# Nanobody mutations at the interface with a putative mitochondrial ribosomal protein

The target is the putative mitochondrial ribosomal protein s6-2 from Eimeriorina.

Target sequence: MVFYETFVLFSKRVQRADIRQLLKQQEALITKHHGSMLAVRDLGWRKTAFRVIKPRQGIFWFGRLFYFSFGANPAAITEMSQSLQSTNGVLRHATVRMKKRHNLMTYNHYIHARD

Starting nanobody, numbered sequentially along the chain: QVQLVESGGGLVQAGGSLRLSCAASGSISSLNKYGWYRQAPGKQRDFLAVIDSDERRFYADSVKGRFTISRDNAKNTAYLQMNSLKVEDTAVYYCAALDIVALFGGYWGQGTQVTVSS

Predicted starting complex, target first:
């Protein structure tokens, strides 16, 4: 079992319902590979360091950054990445293997500690 | 807002058992996952178990076979049955909840102390 975190940068045109559907699709792939999604965070709007040019979608300077963490068999990563790559409205995505498990709770762990 | 309250922690001898409870309240109609985590002093918070709305269960390797997660949707409560406890299971145990519909996760309880003596 390996733990990961995924960051997805959505275009401004993406609605909350579309984000929800994408997360449900990602969770289904995680479940197929004997895992579970563990945390979801809306990290808010980010200005990109460079223009994001997506063929057939346009040129973007901003995106809405989402984060989720999960555990799964490593075989899940290829399928999940292919799904994100083919999804209209996803400007960028990255998946990072977690070496230290405290990262499973990155954003909300620090929010709980401060609140 | 969702509030989670853990209970059932305490002192137990090695080889013993405890059952932890996590009662959820507030805007809870769309919660789809409960999870259990623990944090020993000086260590990072570790994942233990998660249960989804279909009662599919997923466990960390370190506790598989010894710990069982369950839920009672009528009571909005998750449970962690801990058997064959070891001294290394000593930690503060945290309940967590995830609501994918609201696109929000990371509801946490305040934690309950579990101490396993030899």
């Amino acid at each position: 079992m390996v733990f990961y975190e995924t960051f997805v940068l959505f275009s401004k045109r993406v609605q909350r319902a579309d984000i929800r559907q994408l997360l449900k699709q990602q969770e289904a792939l995680i479940t197929k590979h004997h895992g579970s999604m563990l945390a979801v965070r809306d990290l808010g709007w980010r200005k990109t360091a460079f223009r994001v040019i997506k063929p057939r979608q346009g040129i973007f300077w901003f995106g809405r950054l989402f984060y989720f963490s999960f555990g799964a068999n490593p075989a899940a990563i290829t399928e999940m990445s292919q799904s994100l790559q083919s999804t209209n409205g996803v400007l960028r995505h990255a998946t990072v293997r977690m070496k230290k498990r405290h990262n499973l709770m990155t954003y909300n762990h620090y929010i709980h500690a401060r609140d | 807002q969702v509030q989670l309250v853990e209970s059932g922690g305490g002192l137990v001898q090695a080889g013993g058992s405890l059952r932890l409870s996590c009662a959820a309240s507030g805007s809870i109609s769309s919660l789809n996952k409960y999870g259990w985590y623990r944090q020993a002093p000086g260590k990072q918070r570790d994942f233990l178990a998660v249960i989804d709305s279909d009662e599919r269960r997923f466990y960390a390797d370190s506790v598989k076979g010894r710990f069982t997660i369950s839920r009672d949707n009528a009571k909005n409560t998750a449970y962690l049955q801990m058997n064959s406890l070891k001294v290394e299971d000593t930690a503060v145990y945290y309940c967590a909840a995830l609501d994918i519909v609201a696109l929000f996760g990371g509801y946490w309880g305040q934690g309950t102390q579990v101490t396993v003596s030899s």

All structures and effects on binding described here are computed predictions, and none has been tested by experiment.

## CDR3 and the target strand around Val40

The first candidate, L98G in CDR3, is predicted to be strongly deleterious. In the starting design, the binder's Leu98 rests against target Ala39 and Val40; with glycine, no reliable binding pose emerges. Removing the side chain probably takes away hydrophobic cover for this strand and may also loosen the loop.

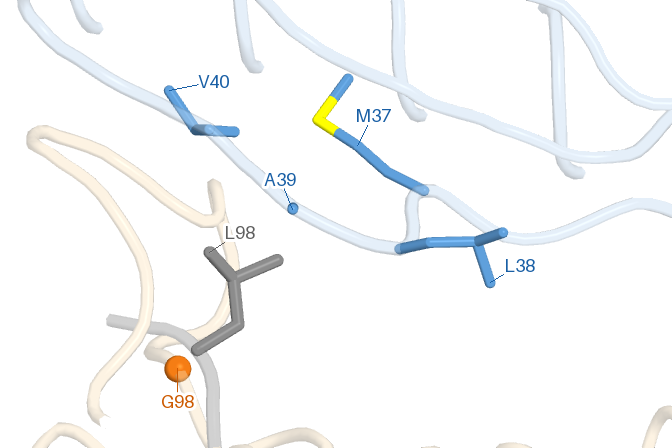
L98G beside target Met37, Leu38, Ala39 and Val40, with the old side chain in gray, the new one in orange and target residues in blue. Each close-up shows one of several predicted models, with close polar atoms joined by dashes; the discussion ignores those that don't recur across predictions.

N32Y+G105L, in CDR1 and CDR3, is expected to hurt severely. The binder's Asn32 has no consistent target contact, whereas the Gly105 backbone hydrogen-bonds to the backbone of target Val40 and to Arg41. The candidate cannot be placed reliably. Leucine may obstruct the close approach that glycine allows, although either mutation could be responsible.

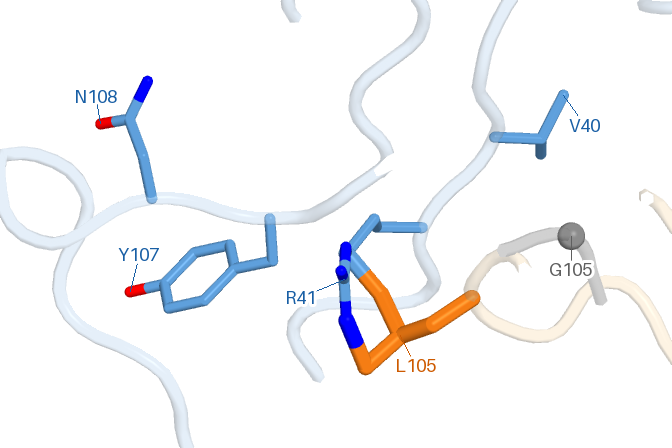
G105L with target Val40, Arg41, Tyr107 and Asn108.

For F58S+G105A, the predicted effect is strongly deleterious, and the pose is uncertain. Phe58 in CDR2 originally lies against target Met1, His34, Gly35 and Ser36. Serine would cover much less of that patch, while alanine might disturb the backbone bonds of binder residue 105. The two effects cannot be separated.

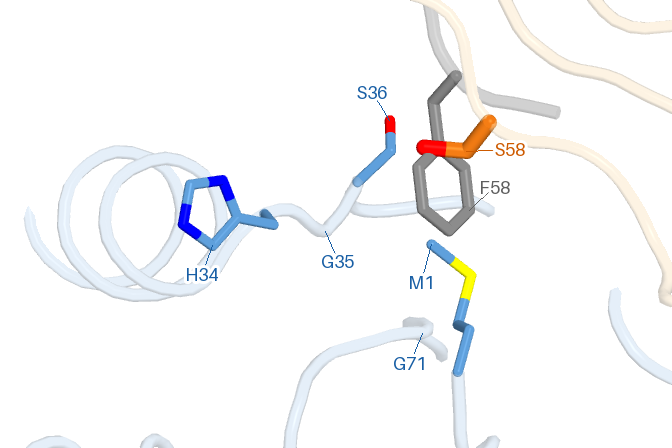
F58S with target Met1, His34, Gly35, Ser36 and Gly71.

F104R in CDR3 is predicted to be neutral, so the starting design is retained. Both side chains only graze target Val40, which may explain why a charge can replace an aromatic ring here. Nearby, the binder's Ile100 gains contact with target Met37, while its Val101 stops packing against target Arg20.

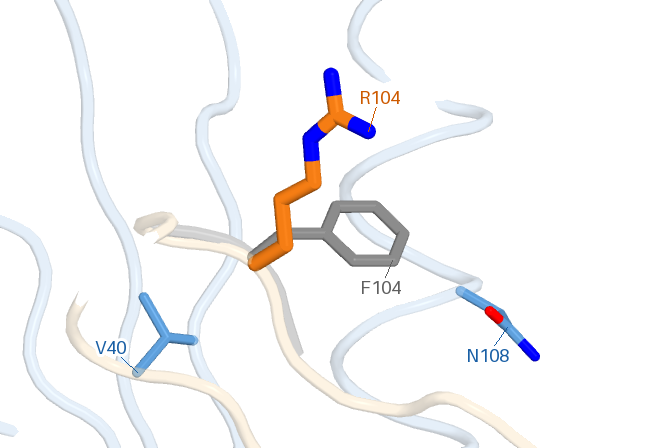
F104R with target Val40 and Asn108.

## CDR2 and the target loop around Gly35

F58M is expected to help, and this candidate becomes the best design so far. Methionine keeps the contacts with target Met1, Gly35 and Ser36 but gives up His34. A flexible hydrophobic chain may fit this junction of loops and strand more comfortably than a rigid ring does.

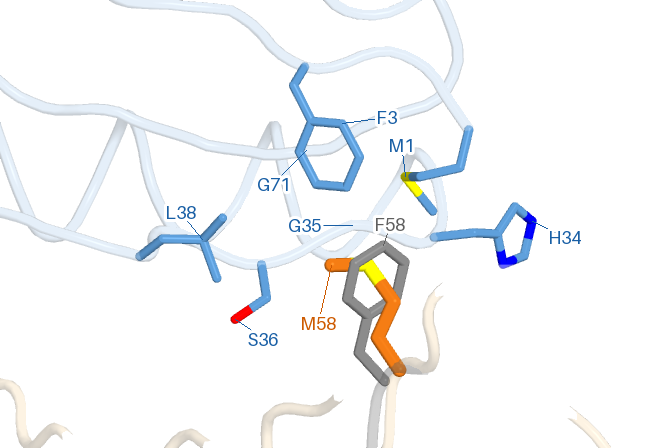
F58M with target Met1, Phe3, His34, Gly35, Ser36, Leu38 and Gly71.

Adding R56L is predicted to be highly deleterious. The binder's Arg56 lies against Thr31 on a target helix, and the leucine candidate has no dependable pose. A long side chain with a polar tip may suit this site better than a branched hydrocarbon, but the Thr31 contact alone hardly explains so large an effect.

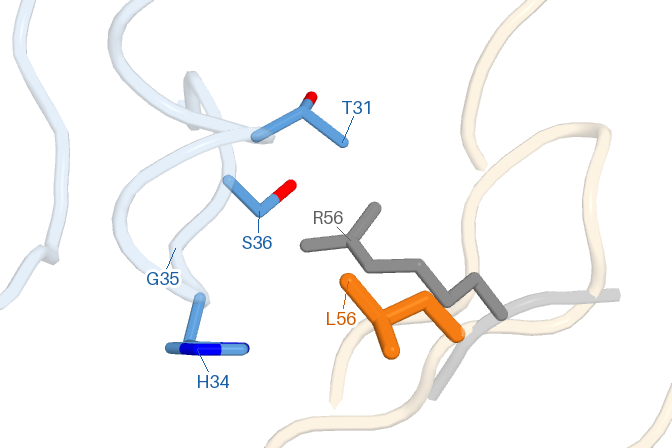
R56L with target Thr31, His34, Gly35 and Ser36.

## CDR3, the Arg16 helix and adjoining surfaces

L103S is predicted to be beneficial and is carried forward with F58M. The binder's Leu103 contacts target Arg16, Ile19, Arg20 and Phe66, whereas serine only brushes Arg16. Other contacts shift: binder Phe104 now meets target Arg16, binder Ile100 meets Val40, and binder Met58 reaches Leu38. The binder's Gly105 loses its backbone bonds to target Val40 and Arg41. The benefit plausibly comes from a rearrangement of CDR3 that the smaller residue permits.

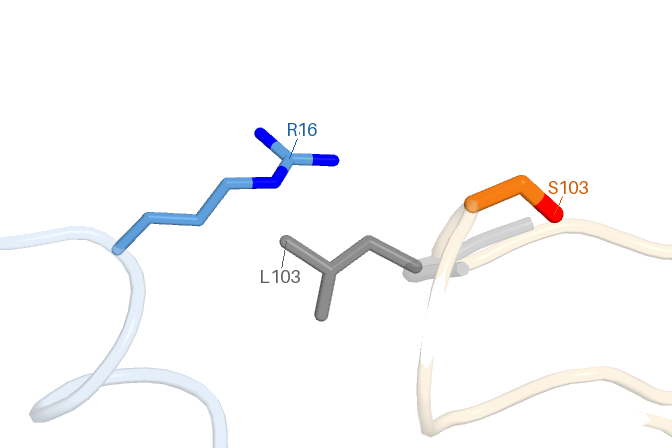
L103S with target Arg16, the old binder laid onto the new pose.

V101D is expected to make little difference and is not kept. The backbone hydrogen bond from binder residue 101 to target Arg20 gives way to a salt bridge with Lys24, and framework Phe47 gains contact with the target's Leu104. An acid complements this basic helix, but exchanging one polar interaction for another may bring no net gain.

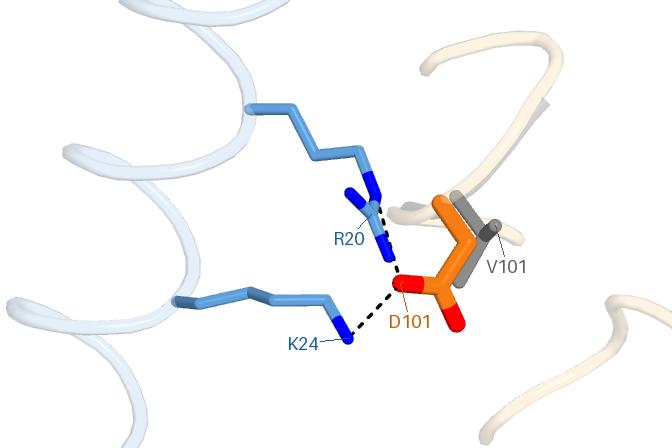
V101D with target Arg20 and Lys24.

The pair M58S+S103W is expected to hurt greatly, and it yields no credible pose. In the best design so far, Met58 spans target Met1, Gly35, Ser36, Leu38 and Gly71, while Ser103 scarcely reaches target Arg16. Lost hydrophobic packing in CDR2, crowding by tryptophan in CDR3, or both could account for the result.

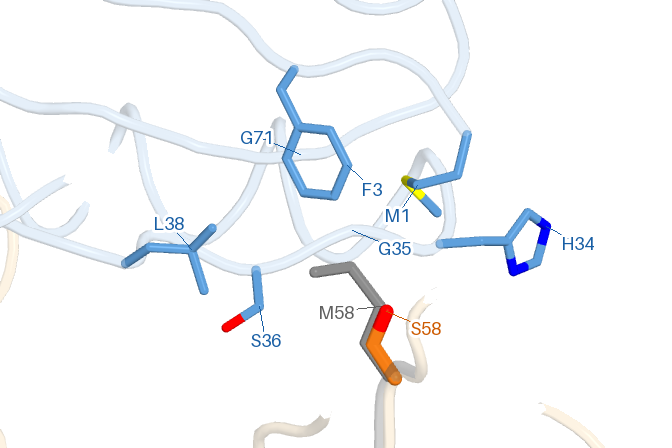
M58S with target Met1, Gly35, Ser36, Leu38 and Gly71, the candidate laid onto the earlier design's pose.

V101G is predicted to be deleterious. The backbone hydrogen bond to target Arg20 persists, so the contacts do not explain the loss. One possibility is that glycine makes CDR3 more flexible than valine or aspartate does, raising the cost of holding its bound shape.

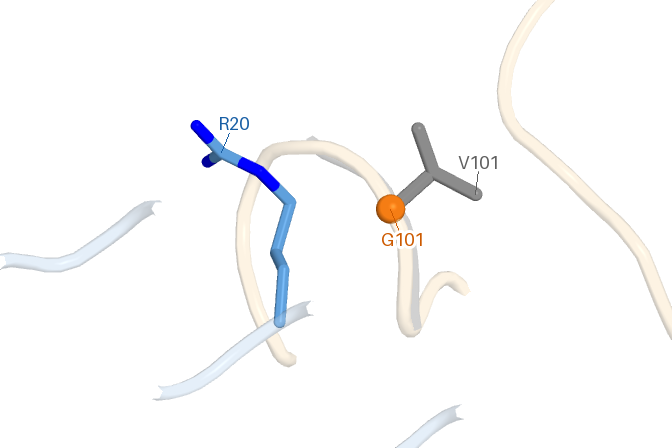
V101G with target Arg20.

Together, V101D+G106N are expected to help, and both join the best design so far. The binder's Asp101 forms a salt bridge with target Lys24, this time keeping the backbone bond to Arg20. Where Gly106 only skims target Arg41, Asn106 hydrogen-bonds to the backbone of target Leu38 and Val40 and rests on Ala39. An amide can both donate and accept hydrogen bonds, which suits an exposed strand edge. Since V101D alone is predicted to be neutral, G106N appears to supply the gain, by itself or in concert with the aspartate.

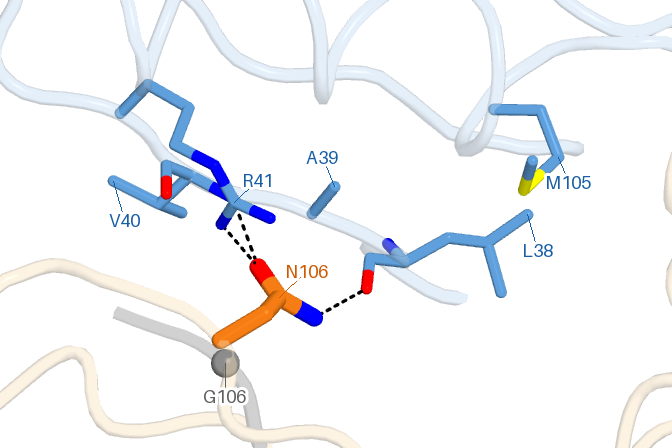
G106N with target Leu38, Ala39, Val40, Arg41 and Met105.

The prediction for K33F+F104M is deleterious. Lys33 in CDR1 forms a salt bridge with target Glu27, hydrogen-bonds to Ser36 and touches Met37; phenylalanine offers only packing against Met37 and Leu38. At binder position 104, methionine preserves the contacts that phenylalanine now makes with target Arg16, Ile19, Arg20, Leu23 and Phe66.

Elsewhere in the binder, Met58 trades target Gly35 and Ser36 for Phe3, Ile100 trades Val40 for Glu27, and Arg56 bonds to the target's Gly35 backbone. Loss of the lysine's polar interactions is the likelier cause, although neither mutation is tested alone.

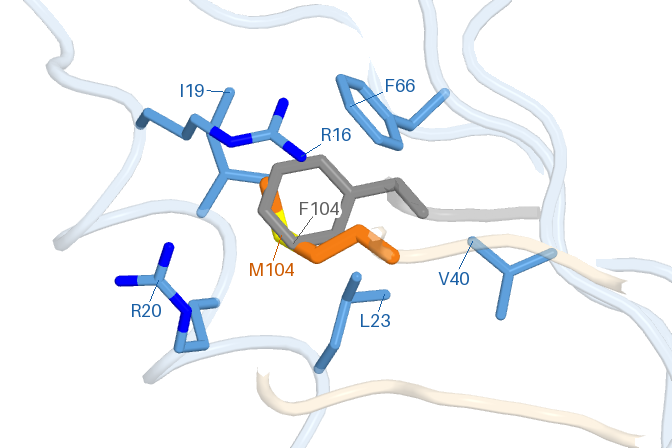
F104M with target Arg16, Ile19, Arg20, Leu23, Val40 and Phe66.

F104L+G105R is predicted to be beneficial, and both mutations are carried forward. The binder's Leu104 retains target Arg16, Arg20, Leu23 and Phe66 but not Ile19, and Arg105, like the glycine it replaces, only grazes target Val40. Binder Ser103 gains a backbone hydrogen bond to target Arg16, and Ile100 shifts from target Val40 to Glu27. Leucine may let the loop settle against the helix, though the credit cannot be divided. A side chain at 105 is perhaps tolerated because the original backbone bonds there are already gone.

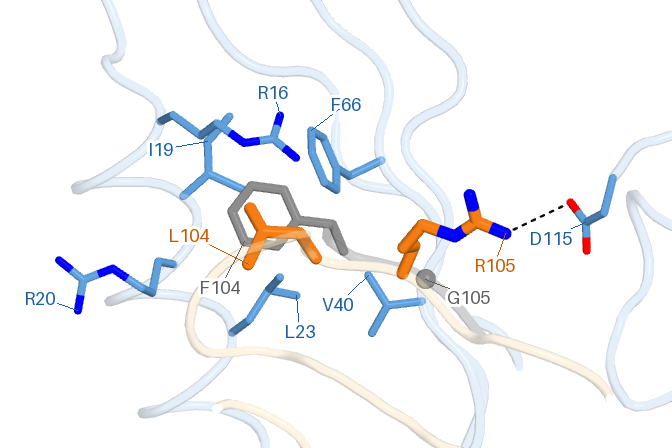
F104L+G105R with target Arg16, Ile19, Arg20, Leu23, Val40, Phe66 and Asp115.

## CDR1 and CDR2

N32M+V50I is expected to hurt. The binder's Asn32 lightly touches target Lys24, whereas methionine finds no stable partner; at position 50, both valine and isoleucine contact target Leu38. Binder Lys33 exchanges packing against target Met37 for a bond to its backbone. In CDR3, Leu98 loses target Ala39 and Ser103 loses its bond to Arg16, while Ile100 and Asp101 gain packing against target Leu23 and Lys24, respectively. These scattered shifts suggest a poorer overall fit that cannot be assigned to either mutation.

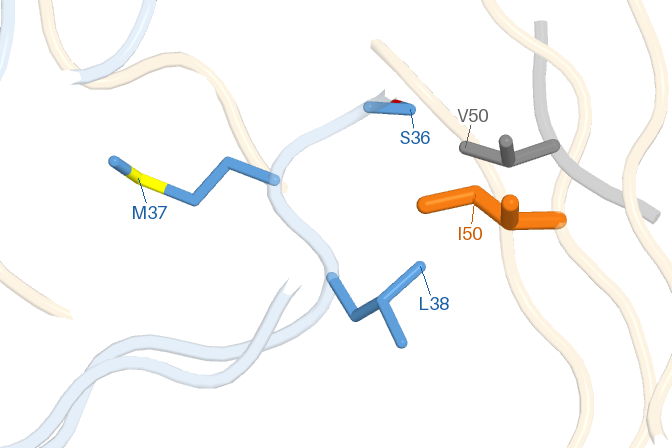
V50I with target Ser36, Met37 and Leu38.

E55G in CDR2 is predicted to be neutral and is not adopted. Neither glutamate nor glycine makes a lasting contact with the target, consistent with a position outside the binding surface.

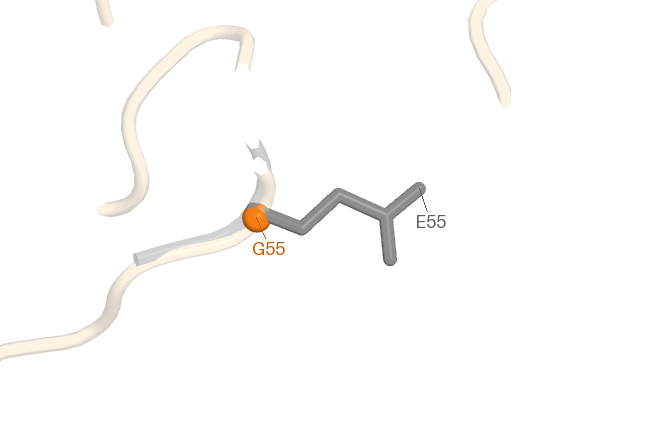
E55G, with no target residue close enough to be drawn.

No appreciable change is expected from D52S+R57T, and the best design so far stands. Both CDR2 positions lack steady target contacts before and after mutation, which probably explains why small polar residues can replace the charged ones.

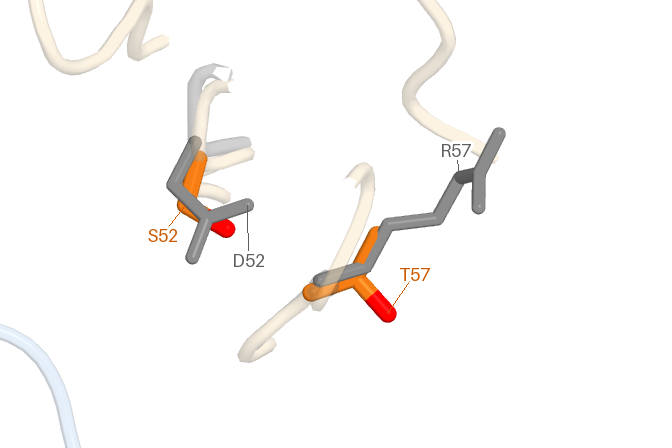
D52S+R57T, with no target residue near enough to be shown.

## CDR3 beside target Arg16 and Arg41

S103I is predicted to be strongly deleterious. Isoleucine packs against target Arg16, but the backbone hydrogen bond to that residue disappears, and the binder's Ile100 loses contact with target Lys24. Taken with L103S, this suggests that bulk at position 103 interferes with the placement of the loop, even when the side chain itself finds a partner.

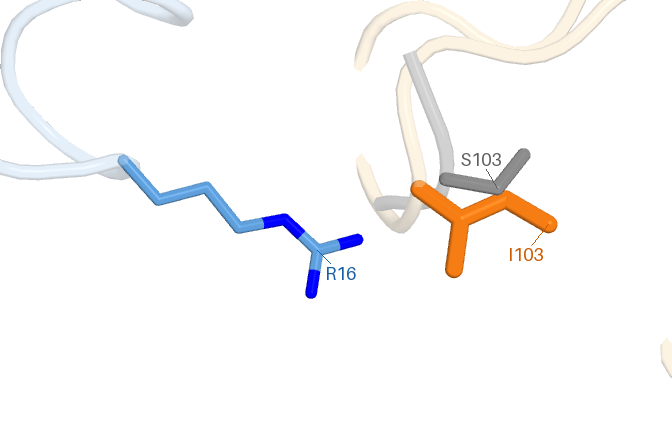
S103I with target Arg16.

R105Y is expected to hurt and is not kept. Tyrosine adds a hydrogen bond to target Arg41, whereas the binder's Arg105 only brushes target Val40. The contacts therefore do not explain the outcome, and an added hydrogen bond need not improve predicted binding.

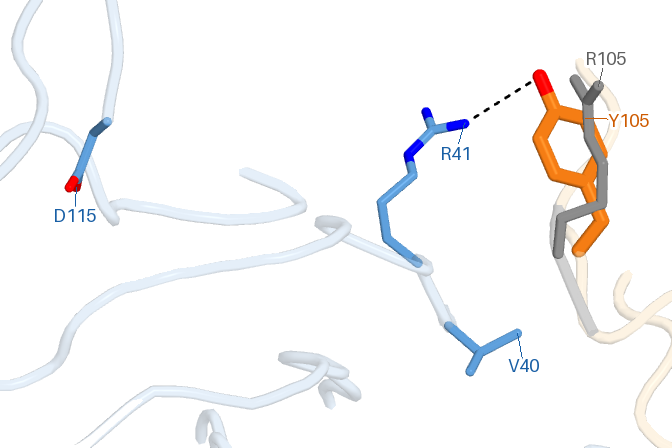
R105Y with target Val40, Arg41 and Asp115.

## The interface as a whole

The best design overall carries F58M+V101D+L103S+F104L+G105R+G106N. It is predicted to be a large improvement on the starting nanobody, and its interface is modeled with confidence.

Final sequence: QVQLVESGGGLVQAGGSLRLSCAASGSISSLNKYGWYRQAPGKQRDFLAVIDSDERRMYADSVKGRFTISRDNAKNTAYLQMNSLKVEDTAVYYCAALDIDASLRNYWGQGTQVTVSS

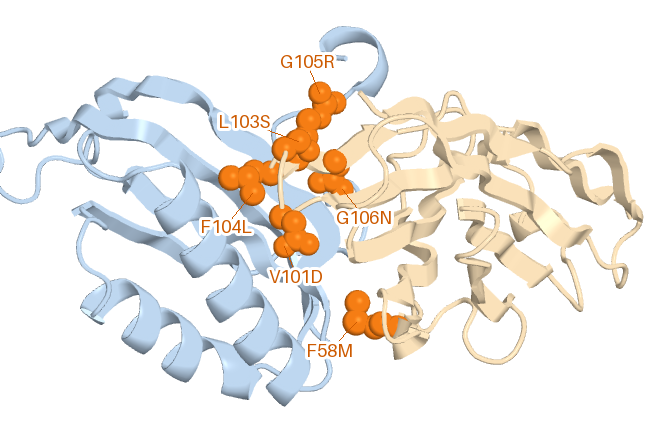
The whole final complex, with the target in pale blue, the binder in pale orange and the side chains that differ from the start as orange spheres.

Across the target's strands and adjoining loops, the predictions favor hydrophobic cover. The binder's Leu98 lies over target Met37, Ala39 and Val40, and its Met58 over Met1, Gly35, Ser36 and Gly71. Binder Phe47 and Val50 share target Leu38. Polar groups are favored where they have specific partners: Asn106 with the backbone of target Leu38 and Val40, and Lys33 with target Glu27 and Ser36.

Along the helix, the predictions favor a small serine at binder position 103, its backbone bonded to target Arg16, beside a hydrophobic residue such as Leu104 that reaches target Leu23 and Phe66. Binder Ile100 rests against target Lys24 and Glu27, and Asp101 pairs with target Lys24, although the aspartate alone brings no predicted gain.

The predictions argue against glycine at binder positions 98 and 101, leucine at 56, a bulky residue at 103 and tyrosine at 105. Serine at 58, phenylalanine at 33 and the N32M+V50I combination also look unfavorable, as does replacing Gly105 while its backbone still bonds to the target, but that evidence comes only from paired mutations.